User: The target is a PadR family transcriptional regulator from Alphaproteobacteria, possibly just one domain of it. Where does this nanobody sit?

Target sequence: MTRTRVPSPQTKKILSALLDEGDRGDYGYELIRRLGIKSGTLYPILMRLADQGFMEAEWRDPSPPGRPPRQVYRLTARGVELARQNPPELGRNVRASTGPATA

Starting nanobody: EVQLVESGGGLVQAGGSLRLSCVASGIPIRYDSVAWYRQPPGNERDWVATIHLRSTAYADSVKGRFTVSRDNAKNTLYLQMNSLEPEDTATYYCWDLDEDIWGQGTLVTVSS

Predicted complex (target, then binder):
């Protein structure tokens, strides 16, 4: 049974970055560069998100001819829901107001 | 100091099998995108296969016959080549896409 836990701050950053890219997705090296997260932190999180069904990878030809395809990561529908329920903590805790949760 | 070294090439008859190795030193390749390319005599390098984490992709010409894999403990990339055909004759290279480093190549010759 795969456990679904409250995402870590690093995981929330990764989810938010992937949410912003939408169906286009993003490359691992771009996530590392933009978020300041090292590969040894990023890729275990991506693998766990994939194992839990929140993220998928696809091969894409991102560069000029003669370069091999590279993996692009994007959220699944379940991953989009997870990202929206767990926005990154950018120096504040923003809670949904008194209205119904996005559940 | 960062190096990729291919080995395992040689002469094999059509229909045969061969396993290539690419040993990385100076960097771990566990999280890198690493690919096999081949250069047939007198031709340009062609993409063969890529592995990243647990995902693999293959050129149409080798699907079902070639398998790329990685042993993280040995920091080594493999290419298992089955049902070899004369058109598979080429020098085979490994390439670490993240470090932009190529190996020296290993020659595979498939005779009819």
């Amino acid at each position: 049974m795969t456990r679904t836990r409250v995402p870590s701050p690093q995981t929330k950053k990764i989810l938010s970055a992937l949410l912003d890219e939408g169906d286009r997705g993003d490359y691992g090296y771009e996530l590392i560069r933009r978020l300041g997260i090292k590969s040894g932190t990023l890729y275990p999180i991506l693998m766990r998100l994939a194992d839990q069904g929140f993220m998928e990878a696809e091969w894409r030809d991102p560069s000029p001819p003669g370069r091999p395809p590279r993996q692009v990561y994007r959220l699944t529908a379940r991953g989009v829901e997870l990202a929206r329920q767990n926005p990154p903590e950018l120096g504040r805790n923003v809670r949904a107001s008194t209205g119904p949760a996005t559940a | 100091e960062v190096q990729l070294v291919e080995s395992g090439g040689g002469l094999v008859q059509a229909g045969g099998s061969l396993r290539l190795s690419c040993v990385a030193s100076g960097i771990p390749i566990r999280y890198d995108s690493v690919a096999w390319y081949r250069q047939p005599p007198g031709n340009e390098r062609d993409w063969v296969a890529t592995i990243h984490l647990r995902s693999t992709a293959y050129a149409d010409s080798v699907k079902g016959r070639f398998t790329v894999s990685r042993d993280n403990a040995k920091n080594t990339l493999y290419l298992q080549m089955n049902s070899l055909e004369p058109e598979d004759t080429a020098t085979y290279y490994c390439w670490d896409l993240d470090e932009d480093i190529w190996g020296q190549g290993t020659l595979v010759t498939v005779s009819s």

Model: The site spans a helical face carrying the target's Y43 and M47, strands bearing W59, R70 and Q71, and a loop containing P68 and P69. All structures and binding effects here are inferred by computation, not observed. Numbering runs sequentially along each chain, without an antibody scheme. Each trial mutates the nanobody and is compared with the parent, the best design so far.

User: The first trial is L53->I. In CDR2, L53 rests against the target's Y43 and M47. What happens?

Model: Predicted binding is reduced. Isoleucine keeps both contacts, but the binder's D98 loses its salt bridge to the target's R70. Branching nearer the backbone may shift the fit, though the link to that salt bridge is unclear.

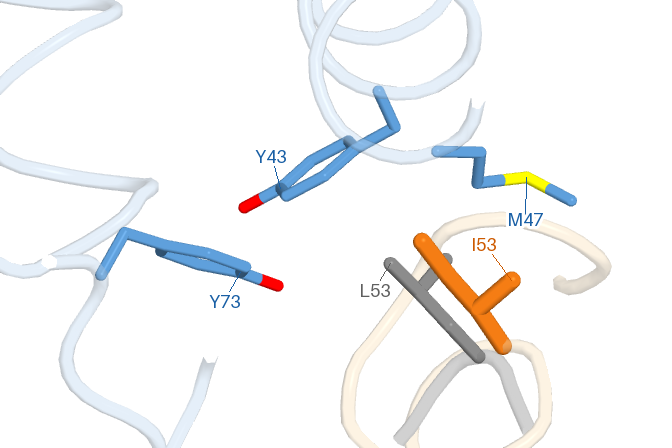
L53->I beside Y43, M47 and Y73, with the old side chain gray, the new one orange and target residues blue. Each close-up shows one of several predicted models, with close polar atoms joined by dashes; only those that persist from model to model count as bonds in the text.

User: What about T50->Y? This CDR2 threonine lies against the target's W59.

Model: It underperforms in silico. No reliable bound arrangement emerges, so its contacts are unknown. A tyrosine ring may be too bulky for the space beside W59.

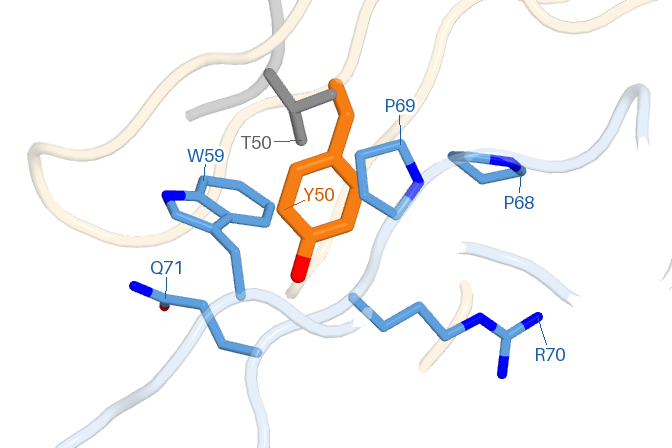
T50->Y with the target's W59, P68, P69, R70 and Q71.

User: And E99->A in CDR3, where the glutamate has no lasting contact with the target?

Model: Predicted binding is improved, and this becomes the parent. Alanine makes no lasting contact either, so the contacts do not explain the gain. Removing a negative charge might affect CDR3 indirectly.

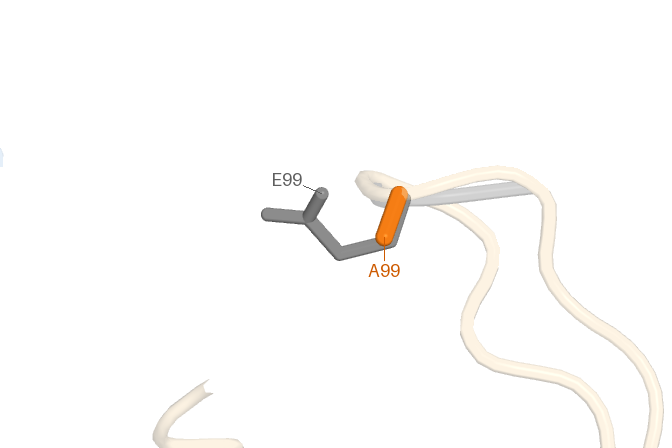
E99->A, with no target residue near enough to draw.

User: How does T50->Q fare, replacing the threonine against the target's W59?

Model: It is computed to be unfavorable. Glutamine keeps the W59 contact, reaches the target's P69 and hydrogen-bonds to its backbone, but the binder's W47 loses touch with the target's P68. As with tyrosine, a larger side chain may crowd this spot, and a new hydrogen bond need not pay for lost packing.

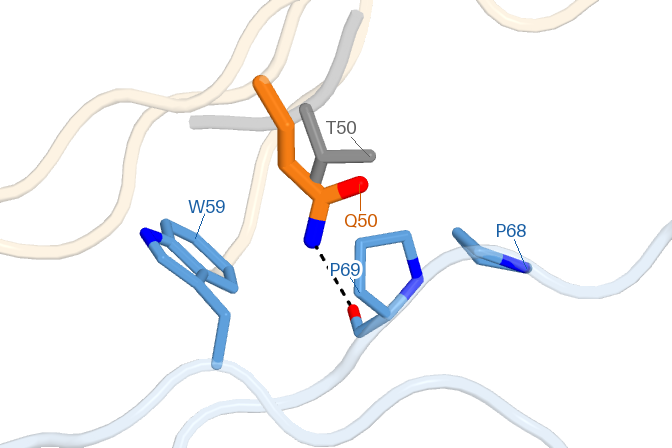
T50->Q with the target's W59, P68 and P69.

User: Next is L53->P/T56->M in CDR2. L53 meets the target's Y43 and M47, while the backbone of T56 hydrogen-bonds to its W59.

Model: The pair is predicted to destabilize the complex severely, and the binder cannot be placed with confidence. Proline could distort the loop and give up leucine's reach, but neither mutation can be blamed separately.

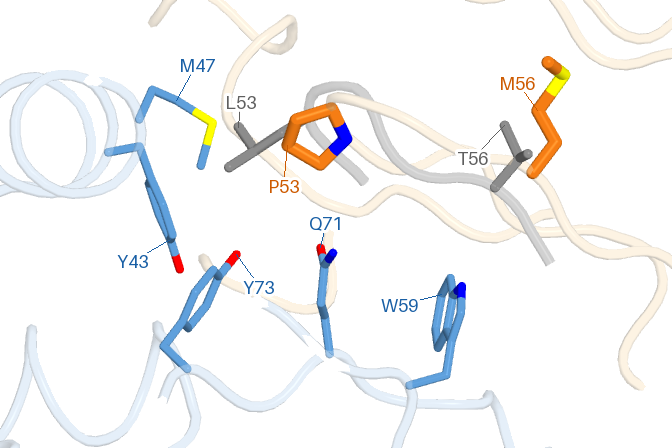
L53->P/T56->M with the target's Y43, M47, W59, Q71 and Y73.

User: What does H52->S do? This CDR2 histidine contacts the target's Y43 and Q71 and hydrogen-bonds to Y73.

Model: Predicted binding is greatly reduced. Serine retains the Y73 bond and Q71 contact, but touches W59 instead of Y43. Other contacts rearrange: the binder's S55 switches its hydrogen bond from Q71 to W59, and T56 loses its backbone bond. The histidine ring probably fills space that a small hydroxyl group cannot.

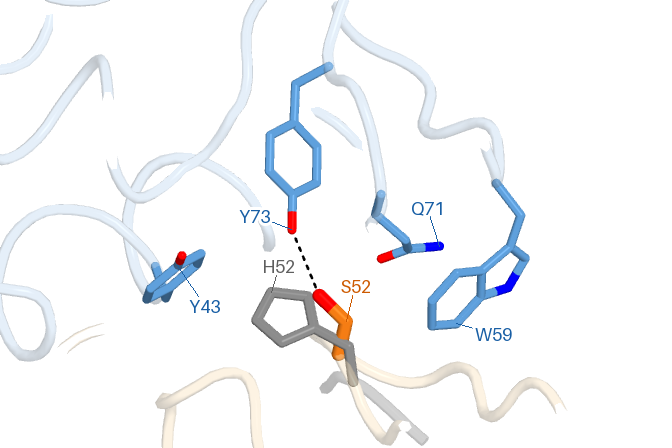
H52->S with the target's Y43, W59, Q71 and Y73.

User: And S55->T in CDR2? The serine sits against the target's W59 and hydrogen-bonds to Q71.

Model: This is predicted to diminish binding. Threonine preserves both interactions, so the contacts offer no explanation. Its extra methyl group may suit the local loop shape less well.

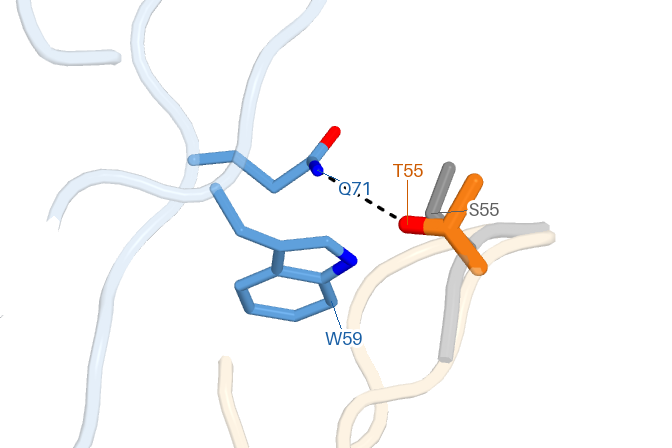
S55->T with the target's W59 and Q71.

User: Consider S33->R/L97->I. S33 in CDR1 only grazes the target's R70. L97 in CDR3 lies against P68 and R70, with a backbone hydrogen bond to the latter.

Model: The combination underperforms badly in silico and yields no dependable model of the complex. The new arginine could repel R70, and isoleucine could alter the packing, but this trial cannot separate those effects.

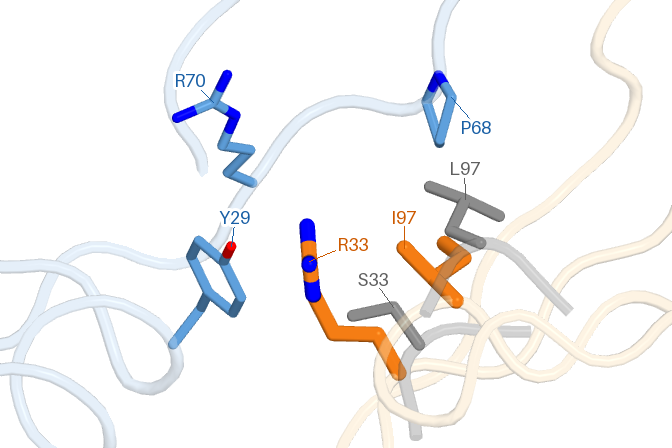
S33->R/L97->I with the target's Y29, P68 and R70.

User: What about Y31->G? This CDR1 tyrosine covers the target's S39, G40, Y43 and P44.

Model: It is computed to be highly unfavorable, and the binder's position becomes uncertain. Glycine in the target leaves a shallow helical surface that a broad ring can lie across. Removing that ring probably sacrifices this packing while making CDR1 more flexible.

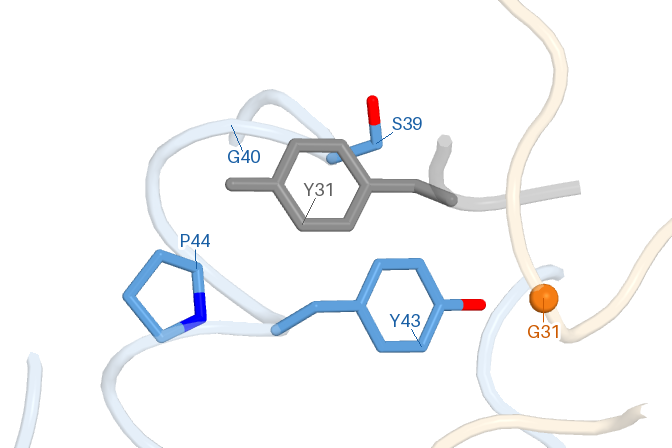
Y31->G laid onto the parent's pose, with the target's S39, G40, Y43 and P44.

User: Then comes T56->S, at the CDR2 residue whose backbone hydrogen-bonds to the target's W59.

Model: It is predicted to boost binding and joins E99->A in the parent. The backbone bond remains, while the binder's S55 now hydrogen-bonds to W59 instead of Q71. Dropping a methyl group may let the loop settle better. The S55 switch also accompanies H52->S, so it is no guarantee of a gain.

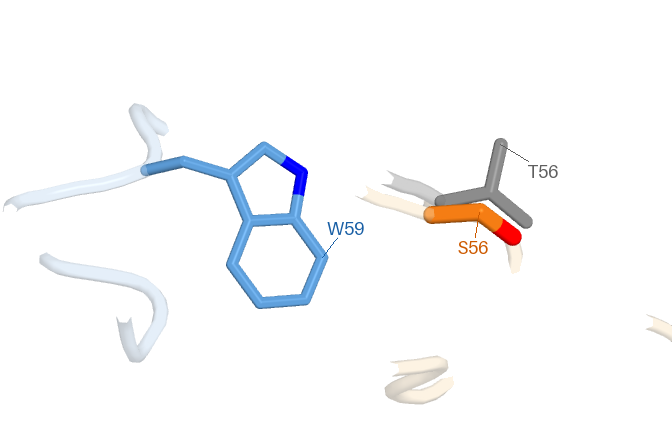
T56->S with the target's W59.

User: How about S55->V, now that this serine both touches and hydrogen-bonds to the target's W59?

Model: Predicted binding is sharply reduced. Valine contacts W59 and Q71 but has no hydroxyl for the hydrogen bond. Taken with the threonine result, this suggests the position prefers a side chain that is both unbranched and polar.

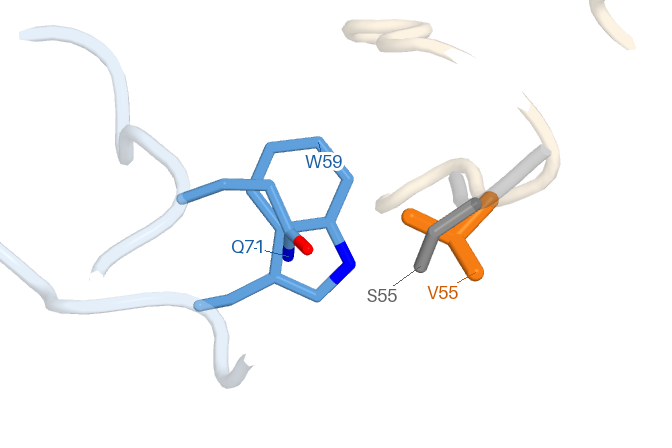
S55->V with the target's W59 and Q71.

User: And R54->G in CDR2? The arginine lies along the target's M47 and forms a salt bridge with D51.

Model: That is predicted to destabilize the complex substantially. Glycine makes no persistent contact. Arginine likely serves twice over, with its aliphatic stem against methionine and its positive tip paired with aspartate.

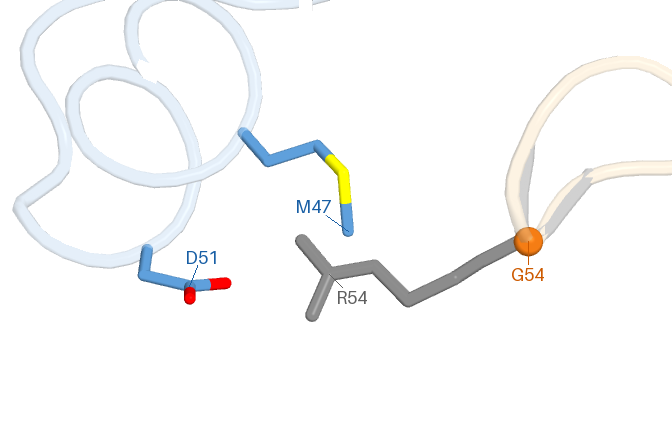
R54->G with the target's M47 and D51.

User: What about R54->G/A57->P? Besides that arginine at the target's M47 and D51, it replaces a CDR2 alanine touching W59.

Model: This underperforms by a wide margin in silico, with no trustworthy binding geometry. R54->G alone already carries a large predicted penalty, so proline evidently offers no rescue, but its own effect is unresolved here.

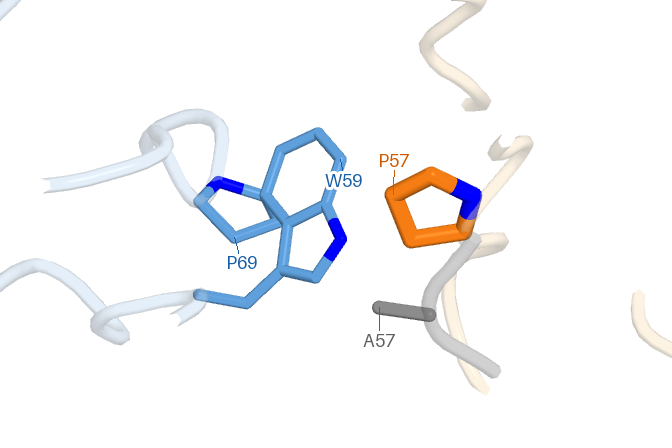
The A57->P mutation with the target's W59 and P69.

User: Next is I51->T/A57->V in CDR2. I51 only brushes the target's W59, and A57 rests against it.

Model: The pair is computed to be favorable, and both mutations enter the parent. T51 remains marginal to the interface, while V57 contacts both W59 and P69. The binder's A35 gains contact with the target's P68, although S56 loses its backbone bond to W59. Valine spanning two nonpolar rings is a plausible reason, but neither mutation is tested alone.

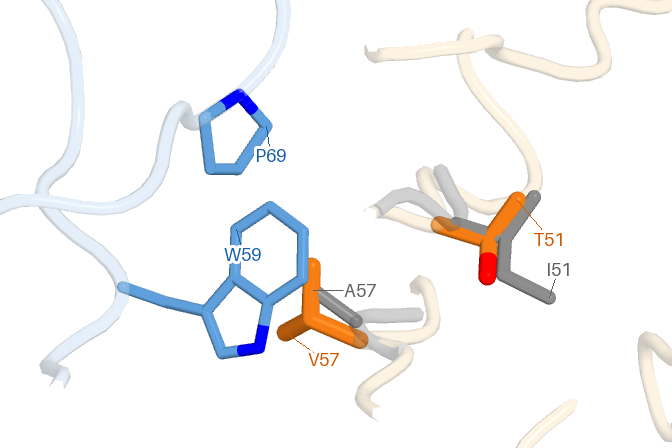
I51->T/A57->V with the target's W59 and P69.

User: What does S33->R do by itself, at the serine on the fringe of the target's R70?

Model: It is predicted to diminish binding greatly. The arginine brings positive charge close to R70, and the binder loses packing at Y31, A35 and H52, though H52 gains a hydrogen bond to the target's Q71. Repulsion and bulk are likely causes. They could also account for the earlier double mutation, leaving L97->I unjudged.

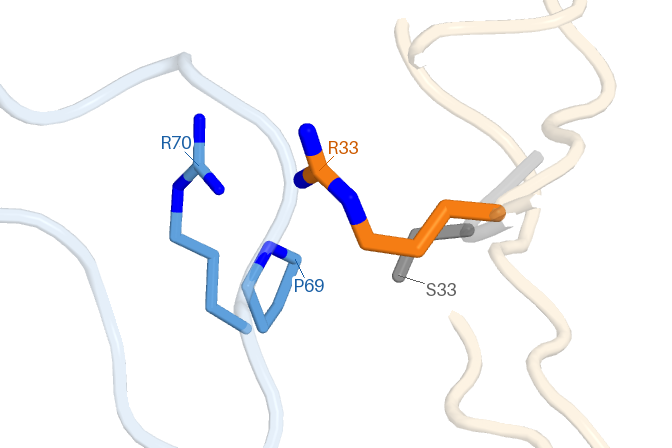
S33->R with the target's P69 and R70.

User: And V57->P, where valine touches the target's W59 and P69?

Model: Predicted binding is much reduced. Proline keeps the W59 contact but loses P69, and a new hydrogen bond from the binder's H52 to the target's Q71 does not compensate. The ring probably restricts the backbone while reaching less far toward the target's loop.

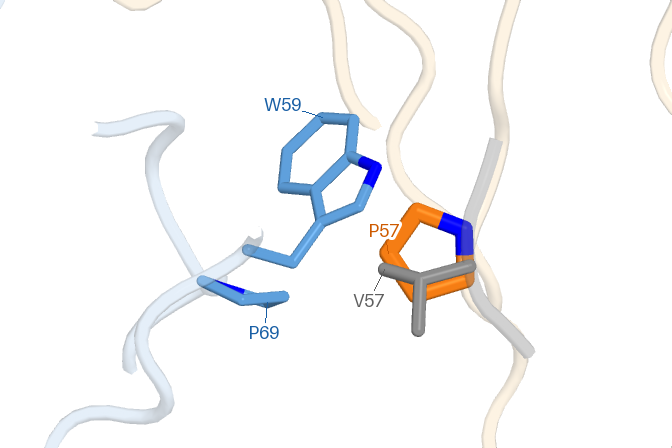
V57->P with the target's W59 and P69.

User: What about V57->T, at the same spot between the target's W59 and P69?

Model: Predicted binding is essentially unchanged, and the parent keeps valine. Threonine has nearly the same branched shape and maintains both contacts, suggesting that shape matters more here than a wholly nonpolar surface.

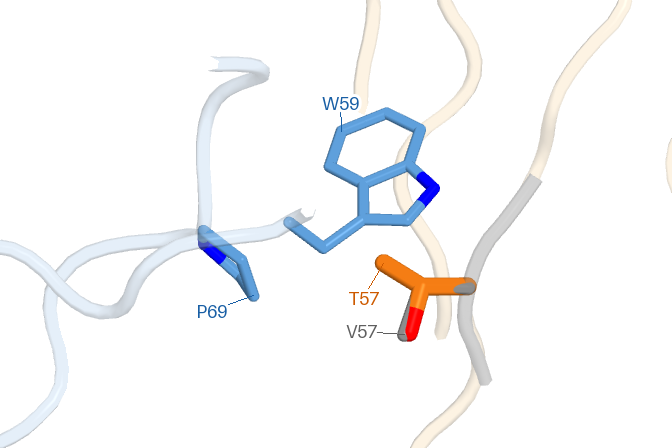
V57->T with the target's W59 and P69.

User: How does L97->F fare? This CDR3 leucine nestles against the target's P68 and R70.

Model: It is computed to be strongly unfavorable. Phenylalanine keeps both contacts, and the binder's Y37 even gains a hydrogen bond to the backbone of the target's G66. The contacts leave the loss unexplained, though a large, rigid ring may fit less comfortably than leucine.

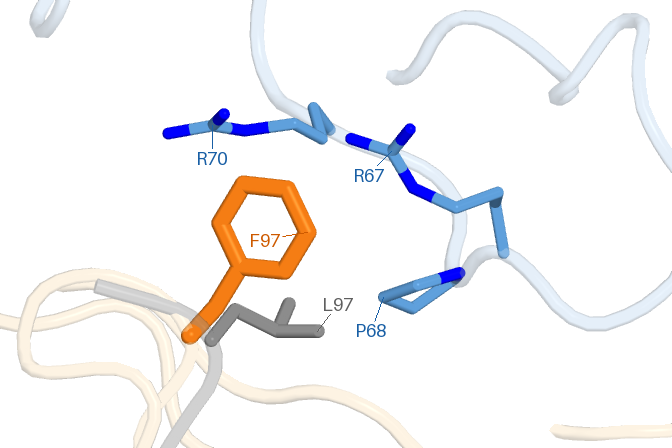
L97->F with the target's R67, P68 and R70.

User: Which design comes out best overall?

Model: The one carrying I51->T/T56->S/A57->V/E99->A. It far outperforms the starting nanobody in silico, and its interface is predicted with confidence.

Final sequence: EVQLVESGGGLVQAGGSLRLSCVASGIPIRYDSVAWYRQPPGNERDWVATTHLRSSVYADSVKGRFTVSRDNAKNTLYLQMNSLEPEDTATYYCWDLDADIWGQGTLVTVSS

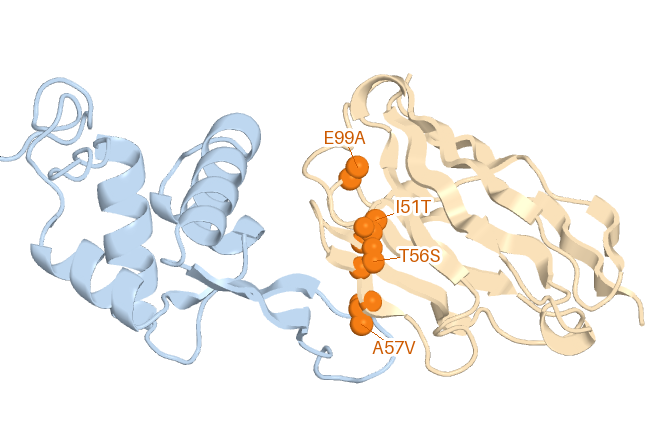
The final complex, with the target pale blue, the binder pale orange and side chains that differ from the start as orange spheres.

User: What does this target want from a binder?

Model: On the helical face, the predictions favor a broad aromatic ring at binder position 31, leucine at 53 against the target's Y43 and M47, and arginine at 54 to reach D51. Histidine suits position 52, where it combines ring packing with a hydrogen bond to the target's Y73.

Around the target's W59, they favor compact side chains: threonine at 50, serine at 55 and 56, and valine or threonine at 57, which also reaches P69. Alanine is preferred to glutamate at 99, for no evident structural reason.

The binder's A35, Y37, W47, W95 and L97 surround the target's P68, and D98 pairs with R70. Of these, only L97 is varied, so the rest are supported by modelled contacts alone.

The predictions argue against a bulky positive residue at 33 beside the target's R70, larger side chains at 50 or 97, branching at 55, proline at 57, and stripping back the side chains at 31, 52 or 54. They favor a close fit over extra hydrogen bonds that come at the expense of existing packing.